User: The target is the endoribonuclease YbeY from Chloroflexota, with the sequence MSYIVDVQSTRRYPLPFARAVAAAANEAMTFESVSNGAAVTLLLTDEEYIRELNRQFRDEDYSTDVLSFPAGEPMPGDENLLEYLGDIAISVPIAERQAAGKGHDTVSELQLLAVHGILHLLGYDHLDPAEKKTMWEKQALILKKLGIGEIQPTEDNHDE
The starting binder, a 67-residue minibinder, is MSKVRKYKDGNKRIEVDGNYVFLYRVDDDDGERYVRVYVMDEDDEDKIIEIAKEVFGPKSDFKLEEQ

Predicted structure:
Amino acid sequence: MSYIVDVQSTRRYPLPFARAVAAAANEAMTFESVSNGAAVTLLLTDEEYIRELNRQFRDEDYSTDVLSFPAGEPMPGDENLLEYLGDIAISVPIAERQAAGKGHDTVSELQLLAVHGILHLLGYDHLDPAEKKTMWEKQALILKKLGIGEIQPTEDNHDE
Amino acid sequence: MSKVRKYKDGNKRIEVDGNYVFLYRVDDDDGERYVRVYVMDEDDEDKIIEIAKEVFGPKSDFKLEEQ
Repeated sequence: MSYIVDVQSTRRYPLPFARAVAAAANEAMTFESVSNGAAVTLLLTDEEYIRELNRQFRDEDYSTDVLSFPAGEPMPGDENLLEYLGDIAISVPIAERQAAGKGHDTVSELQLLAVHGILHLLGYDHLDPAEKKTMWEKQALILKKLGIGEIQPTEDNHDE
Repeated sequence: MSKVRKYKDGNKRIEVDGNYVFLYRVDDDDGERYVRVYVMDEDDEDKIIEIAKEVFGPKSDFKLEEQ
């Protein structure tokens, strides 16, 4: 089983962060049986950059911990060559604060956010209670395979 | 601990650790600045070098670094 996990960053973050989110993305895609050759991009960034992404592409002016940008449907004739899932942006400073608030390290929080982002790219959602339960259960199983199964998600990316 | 295979061309780096391929730069004053990670199904050196040339430029000339 093989994937292309392209981890980029807009700031200098520790190399273990990139390794950790790549491993988390790989585990999530493996768990969900994503087709061989699929690709995803994860961007490790700061609060300012992710707020600008949110404003520019979502017409929303606030910062958040993770954003997912699905790539859409494959073109006819391209289905067997590449499956690009889309892009995920993760705010490292917000992950750091969430990890501190939950009592675990930043690497584990980054892995949680990466898994969360992958599930969104795969079409899972948490806008209603039934979908939320399904997504959280899959997320928990994937986190358990990563050795961080006791990490709880942050349920709210705004004051709700 | 683990055997990690490294290549370099100036400040550009390829690091191969199992199925993971890391592409990054090392600046003299600032250390590592740019990271891209690929998860591949096999250790195909020609393909890894091709990917690295797409990232760093087609004129890149990576040499295996002793570790």
Every structure and every effect on binding discussed here is computed from a model's predictions of the interface; none of it is measured. Trial 1 combines three mutations in the binder: Y20W and D30E on neighbouring strands, and D41W in a loop. Do they favour binding or disfavour it?

Expert: They are predicted to disfavour it, so the parent, here the starting design, stays. In the parent, Y20 rests on the target's A23, D30 forms a salt bridge with the target's R12, and D41 hydrogen-bonds to the target's S2. With the mutations, the model finds no reliable placement for any of the three new side chains. D41W gives up a polar group that was hydrogen-bonding, which may hurt, but the trial can't say which mutation does the damage.

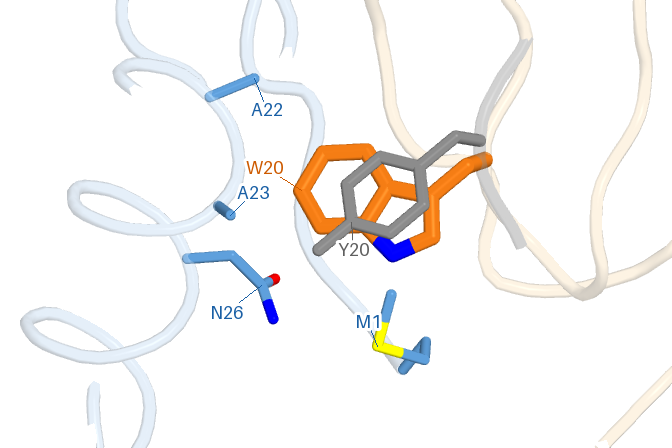
Y20W in close-up, with the old side chain in gray, the new one in orange and the target's M1, A22, A23 and N26 in blue. Throughout, dashed lines are the polar contacts of just the one model drawn; the text counts only contacts that most of the models share.

User: Trial 2 is a single mutation on strand 2, E15R. My supervisor wants to know whether this version is a better binder than the parent.

Expert: No, it is predicted to be a poorer one, and the parent is kept. E15 is negatively charged and makes a salt bridge with the target's R19. Arginine reverses that charge, and R15 has no well-defined position in the model. The likely reason is simple: two positive side chains repel each other where an opposite pair used to attract. As this mutation is tested alone, the loss belongs to it.

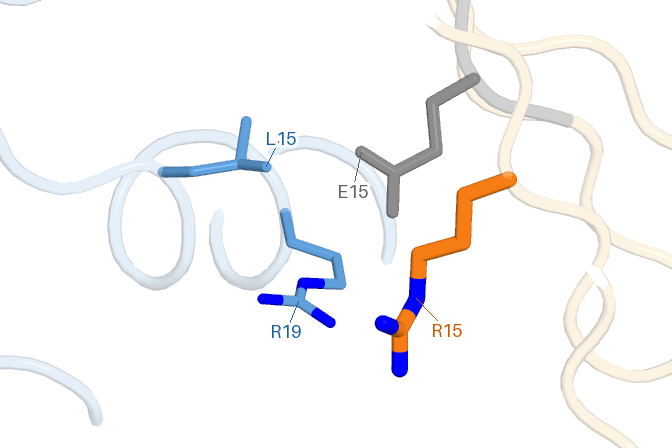
E15R in close-up, with the target's L15 and R19.

User: Trial 3 is V37M, in the middle of strand 4. Would this variant bind the target less well than the parent?

Expert: No, about as well, by the prediction, so the parent is unchanged. V37 sits against the target's A22, a small nonpolar residue. Methionine is longer and more flexible but also nonpolar, which may be why the swap is tolerated. The model doesn't place M37 with confidence, though, so the contacts can't confirm that.

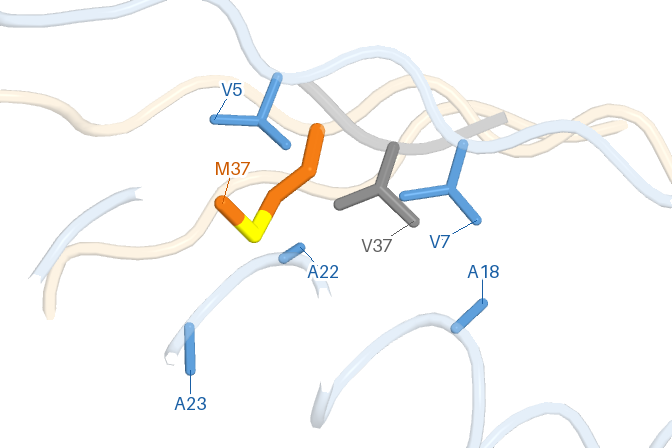
V37M in close-up, with the target's V5, V7, A18, A22 and A23.

User: Trial 4 stays on strand 4, two residues earlier: V35L. Is this variant worse at binding the target than the parent?

Expert: No, it is predicted to be equivalent, and the parent stays. V35 has only a marginal contact with the target's V7. L35 reaches further, touching the target's V7 and A18, and its backbone hydrogen-bonds to the backbone of V7. Y34 also gains contact with the target's D6. Against that, Y20 loses the target's A23, R36 loses its packing on D6, and R33 is no longer near R12. The gains and losses probably offset each other, a reminder that more contact at one position need not improve the whole.

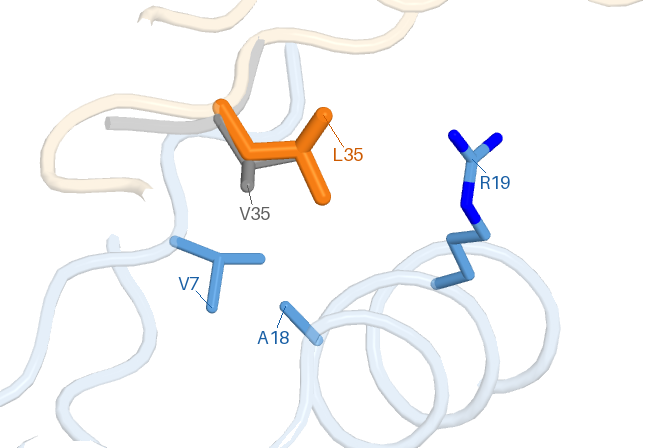
V35L in close-up, with the old binder laid onto the new pose and the target's V7, A18 and R19.

User: Trial 5 is D17N on strand 2. Does it favour binding or disfavour it?

Expert: Neither, it seems; the prediction is level and the parent remains. D17 has no lasting contact with the target, and neither does N17. The mutation removes a negative charge while keeping a polar side chain of similar size, at a place where the model shows little for it to act on. Elsewhere, Y24 gains a hydrogen bond to the target's R19, while R36 loses its packing on the target's D6.

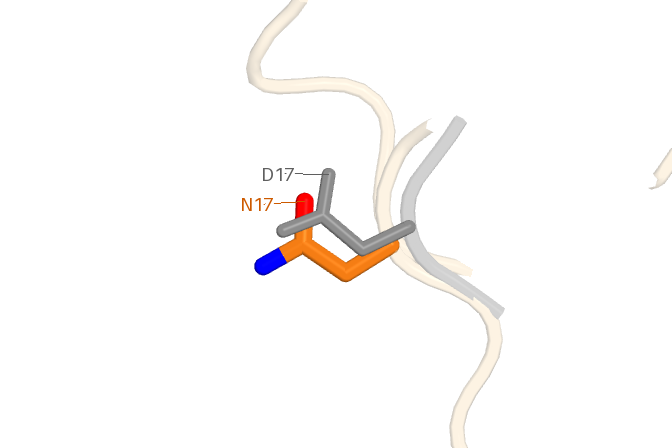
D17N in close-up, with the old binder laid onto the new pose and no target residue near enough to be drawn.

User: Trial 6 makes three mutations: F22K on strand 3, and G31S and Y38M on strand 4. Is this version a better binder than the parent?

Expert: No, a poorer one by the prediction, so the parent carries on. F22 lies against the target's R19, Y38 against the target's I4, and G31 is only just within reach of the target's R12. None of the replacements settles into a dependable position. F22K swaps an aromatic ring for a positive charge beside an arginine, a plausible source of repulsion. Still, the three mutations arrive together, so the loss can't be pinned on that one.

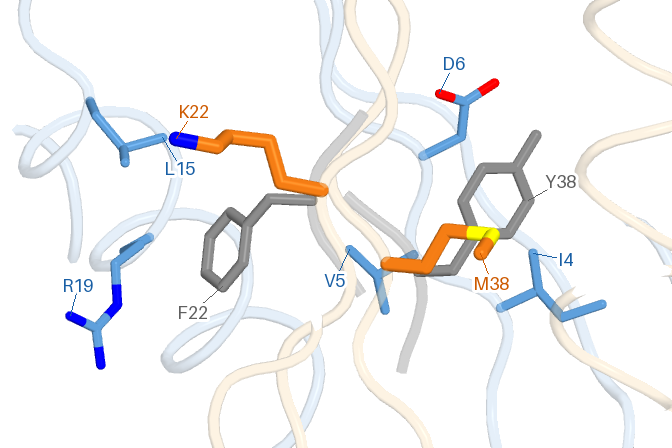
Y38M and F22K in close-up, with the target's I4, V5, D6, L15 and R19.

User: Trial 7 changes three residues of strand 4: E32M, V37H and Y38E. Would this variant bind the target less well than the parent?

Expert: Yes, less well, according to the prediction, and the parent is retained. E32 packs against the target's L15, V37 against A22 and Y38 against I4. All three contacts become uncertain in the variant. Y38E places a charge where an aromatic ring met a nonpolar isoleucine, and V37H puts a more polar side chain beside an alanine. Either could cost binding, but the trial doesn't separate them.

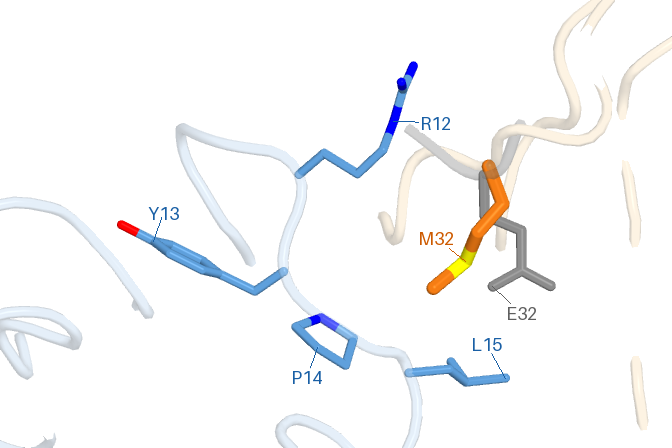
E32M in close-up, with the variant laid onto the parent's pose and the target's R12, Y13, P14 and L15.

User: Trial 8 combines E15P on strand 2, F22Y on strand 3 and D41E in the loop. Is this variant worse at binding the target than the parent?

Expert: Yes, it is predicted to be worse, so the parent holds. E15 bridges to the target's R19, F22 packs on the same arginine, and D41 hydrogen-bonds to the target's S2. The model can't place any of the three substitutes clearly. Proline has no charge, so E15P must give up the salt bridge, which may explain part of the loss. F22Y and D41E are milder changes, but their separate effects remain unknown.

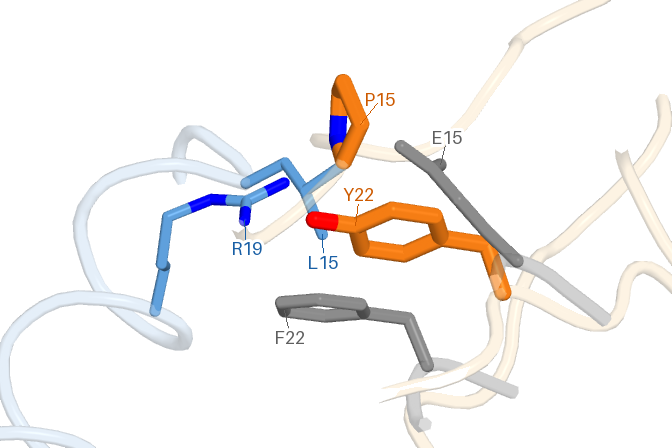
F22Y and E15P in close-up, with the variant laid onto the parent's pose and the target's L15 and R19.

User: Trial 9 is R36E, a charge reversal on strand 4. Does it favour binding or disfavour it?

Expert: Neither, as far as the prediction shows, and the parent is unchanged. That is surprising, because R36 packs on the target's D6 and forms a salt bridge with it, and glutamate would bring a second negative charge there. E36 has no trustworthy placement, so the contacts don't explain why the swap costs nothing. A visible salt bridge is not proof that a position is decisive.

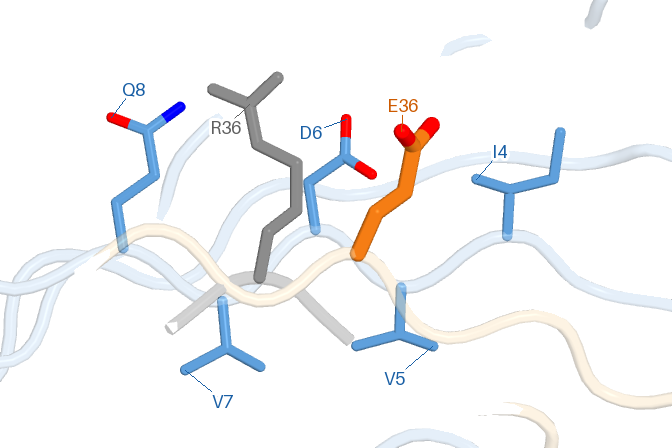
R36E in close-up, with the target's I4, V5, D6, V7 and Q8.

User: Trial 10 brings Y20H on strand 3 together with V37M and Y38F on strand 4. Is it a better binder than the parent?

Expert: No, the prediction makes it a poorer one, and the parent stays. Y20 touches the target's A23, V37 its A22 and Y38 its I4; the new side chains all lack a secure pose. V37M alone was level with this same parent in trial 3, so the loss more likely involves Y20H, Y38F or the combination. The contacts don't settle which.

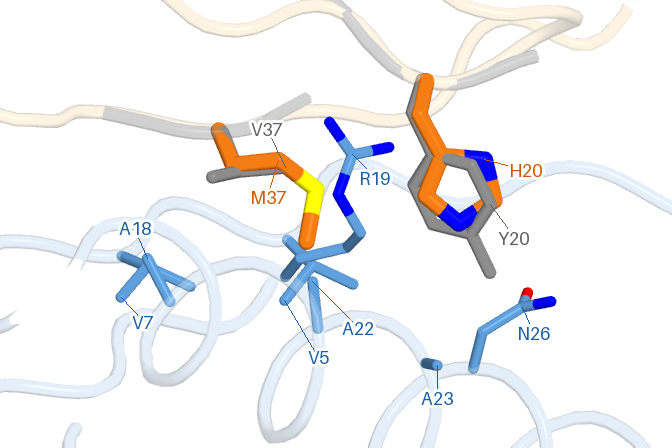
V37M and Y20H in close-up, with the variant laid onto the parent's pose and the target's V5, V7, A18, R19, A22, A23 and N26.

User: Trial 11 returns to position 35 with V35T. Would this variant bind the target less well than the parent?

Expert: No, about as well, by the prediction, so the parent is still the starting design. V35 makes only slight contact with the target's V7. Threonine is close to valine in size but carries a polar hydroxyl group, and the model leaves its position unresolved. With so little contact to lose, a small change probably matters little here. V35L was also level.

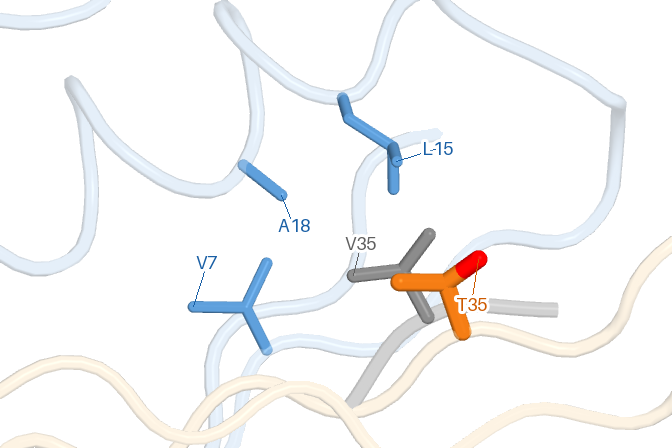
V35T in close-up, with the target's V7, L15 and A18.

User: Trial 12 combines F22M and V26I on strand 3 with Y34F on strand 4. Is this variant worse at binding the target than the parent?

Expert: No, it is predicted to be far better, and it becomes the new parent. The binder shifts on the target. Y34 had barely met the target's Q8; F34 now packs among V7, Q8, S9, Y13, L15, A18 and L44, and its backbone hydrogen-bonds to that of Y13. M22 touches the target's L15 and R19, while residue 26 makes no steady contact before or after. Some old contacts go, including E15's salt bridge with R19. The broad new contact of F34 suggests that a nonpolar ring suits this site, but the three mutations aren't separated.

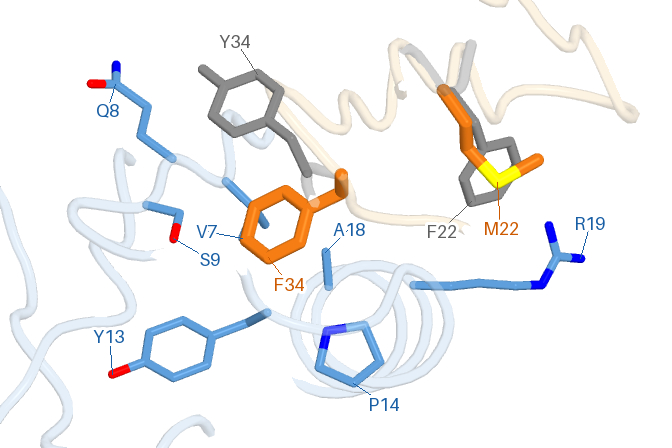
Y34F and F22M in close-up, with the old binder laid onto the new pose and the target's V7, Q8, S9, Y13, P14, A18 and R19.

User: Trial 13 changes the new parent at the same position, F34W. Does it favour binding or disfavour it?

Expert: It is predicted to favour it, and W34 is carried forward. The larger ring system still packs on the target's V7, Q8, S9, L15 and A18. It loses the packing on Y13 and L44, but its side chain now hydrogen-bonds to the backbone of Y13. Tryptophan probably helps by pairing a broad aromatic surface with a polar NH group. Around it, D30 regains its salt bridge with the target's R12 as D27 loses one, V37 gains R19, and E32 lets go of L15.

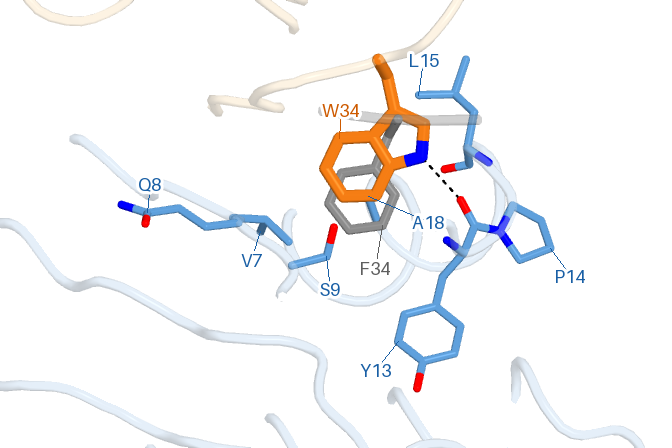
F34W in close-up, with the target's V7, Q8, S9, Y13, P14, L15 and A18.

User: Trial 14 starts from the W34 parent and adds Y20R on strand 3, with R33E and Y38D on strand 4. Is it a better binder than the parent?

Expert: No, it is predicted to be a far poorer one, so the W34 design remains the parent. Here Y20 packs on the target's R19, R33 lies close to the target's R12 despite their like charges, and Y38 packs on the target's D6. The replacements have no clear poses. Y20R and Y38D each put a charge near a target residue of the same sign, which probably hurts. R33E should suit R12 on charge alone, yet it doesn't rescue the set.

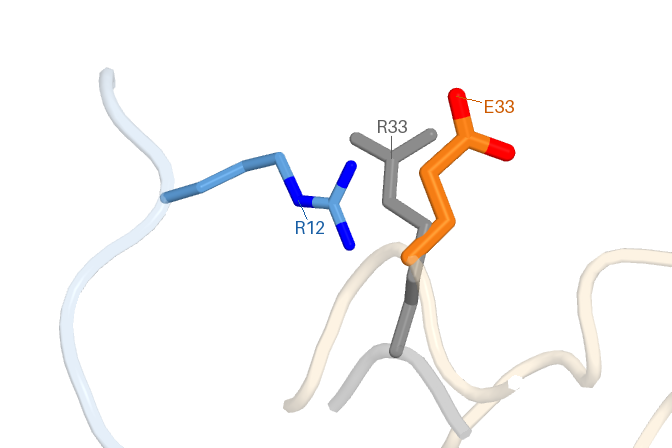
R33E in close-up, with the variant laid onto the parent's pose and the target's R12.

User: Trial 15 is W34M. Would this variant bind the target less well than the parent?

Expert: Yes, far less well, by the prediction, and W34 is kept. M34 still touches the target's V7, Q8, L15 and A18, but it loses S9 and the side-chain hydrogen bond to the backbone of Y13. D30 also loses its contacts with R12, and V37 its contact with R19. Methionine is nonpolar but has neither an aromatic ring nor an NH group, so greasiness alone appears not to be enough here.

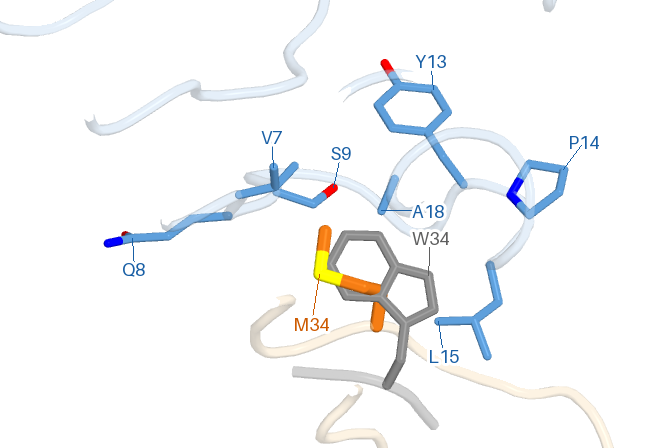
W34M in close-up, with the target's V7, Q8, S9, Y13, P14, L15 and A18.

User: Trial 16 is R33Y, next to W34. Is this variant worse at binding the target than the parent?

Expert: No, it is predicted to be better, and Y33 is carried forward. R33 packed on the target's R12 while setting one positive charge near another. Y33 keeps the packing without the charge, and relief from that repulsion is the likely benefit. The gain comes even though M22 loses its contact with the target's L15 and V39 its contact with V5.

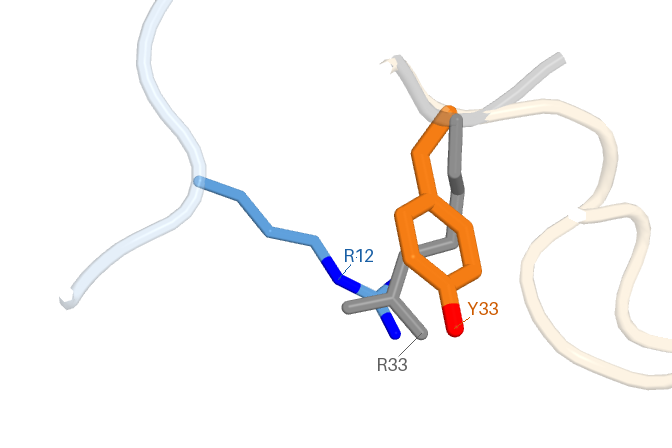
R33Y in close-up, with the target's R12.

User: Which design is the overall best, then, and what is its sequence?

Expert: The trial 16 design, which is predicted to bind far better than the start. It carries F22M, V26I, Y34W and R33Y, and its sequence is MSKVRKYKDGNKRIEVDGNYVMLYRIDDDDGEYWVRVYVMDEDDEDKIIEIAKEVFGPKSDFKLEEQ

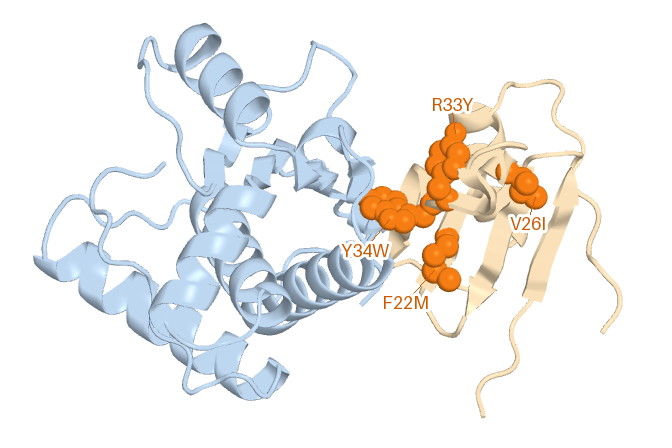
The whole final complex, with the target in pale blue, the binder in pale orange and the side chains that differ from the start as orange spheres.

User: What does this target want from a binder?

Expert: Above all, the predictions favor a large aromatic side chain at position 34, over the target's V7, Q8, S9, L15 and A18. Tryptophan does better than phenylalanine, and methionine does far worse. Next to it, position 33 favors tyrosine over arginine against the target's R12; glutamate there appears only in a losing combination.

Charge matters around the target's arginines. In the final design D30 pairs with R12 and D17 with R19, so acidic residues look sensible there, and added positive charge is best avoided. E15R lost on its own, though E15 no longer touches the target in the final pose. R36 pairs with the target's D6, but R36E was level in the earlier pose, so that pairing may not be essential.

Keep Y20 and Y38 for now: every replacement tried there came in a losing combination, which is a caution rather than proof. Positions 35 and 37 look more forgiving, since V35L, V35T and V37M were each level alone. Those tests predate the shift in pose, however, and V37 and V39 now hold backbone hydrogen bonds to the target's V7 and V5, so they merit testing again.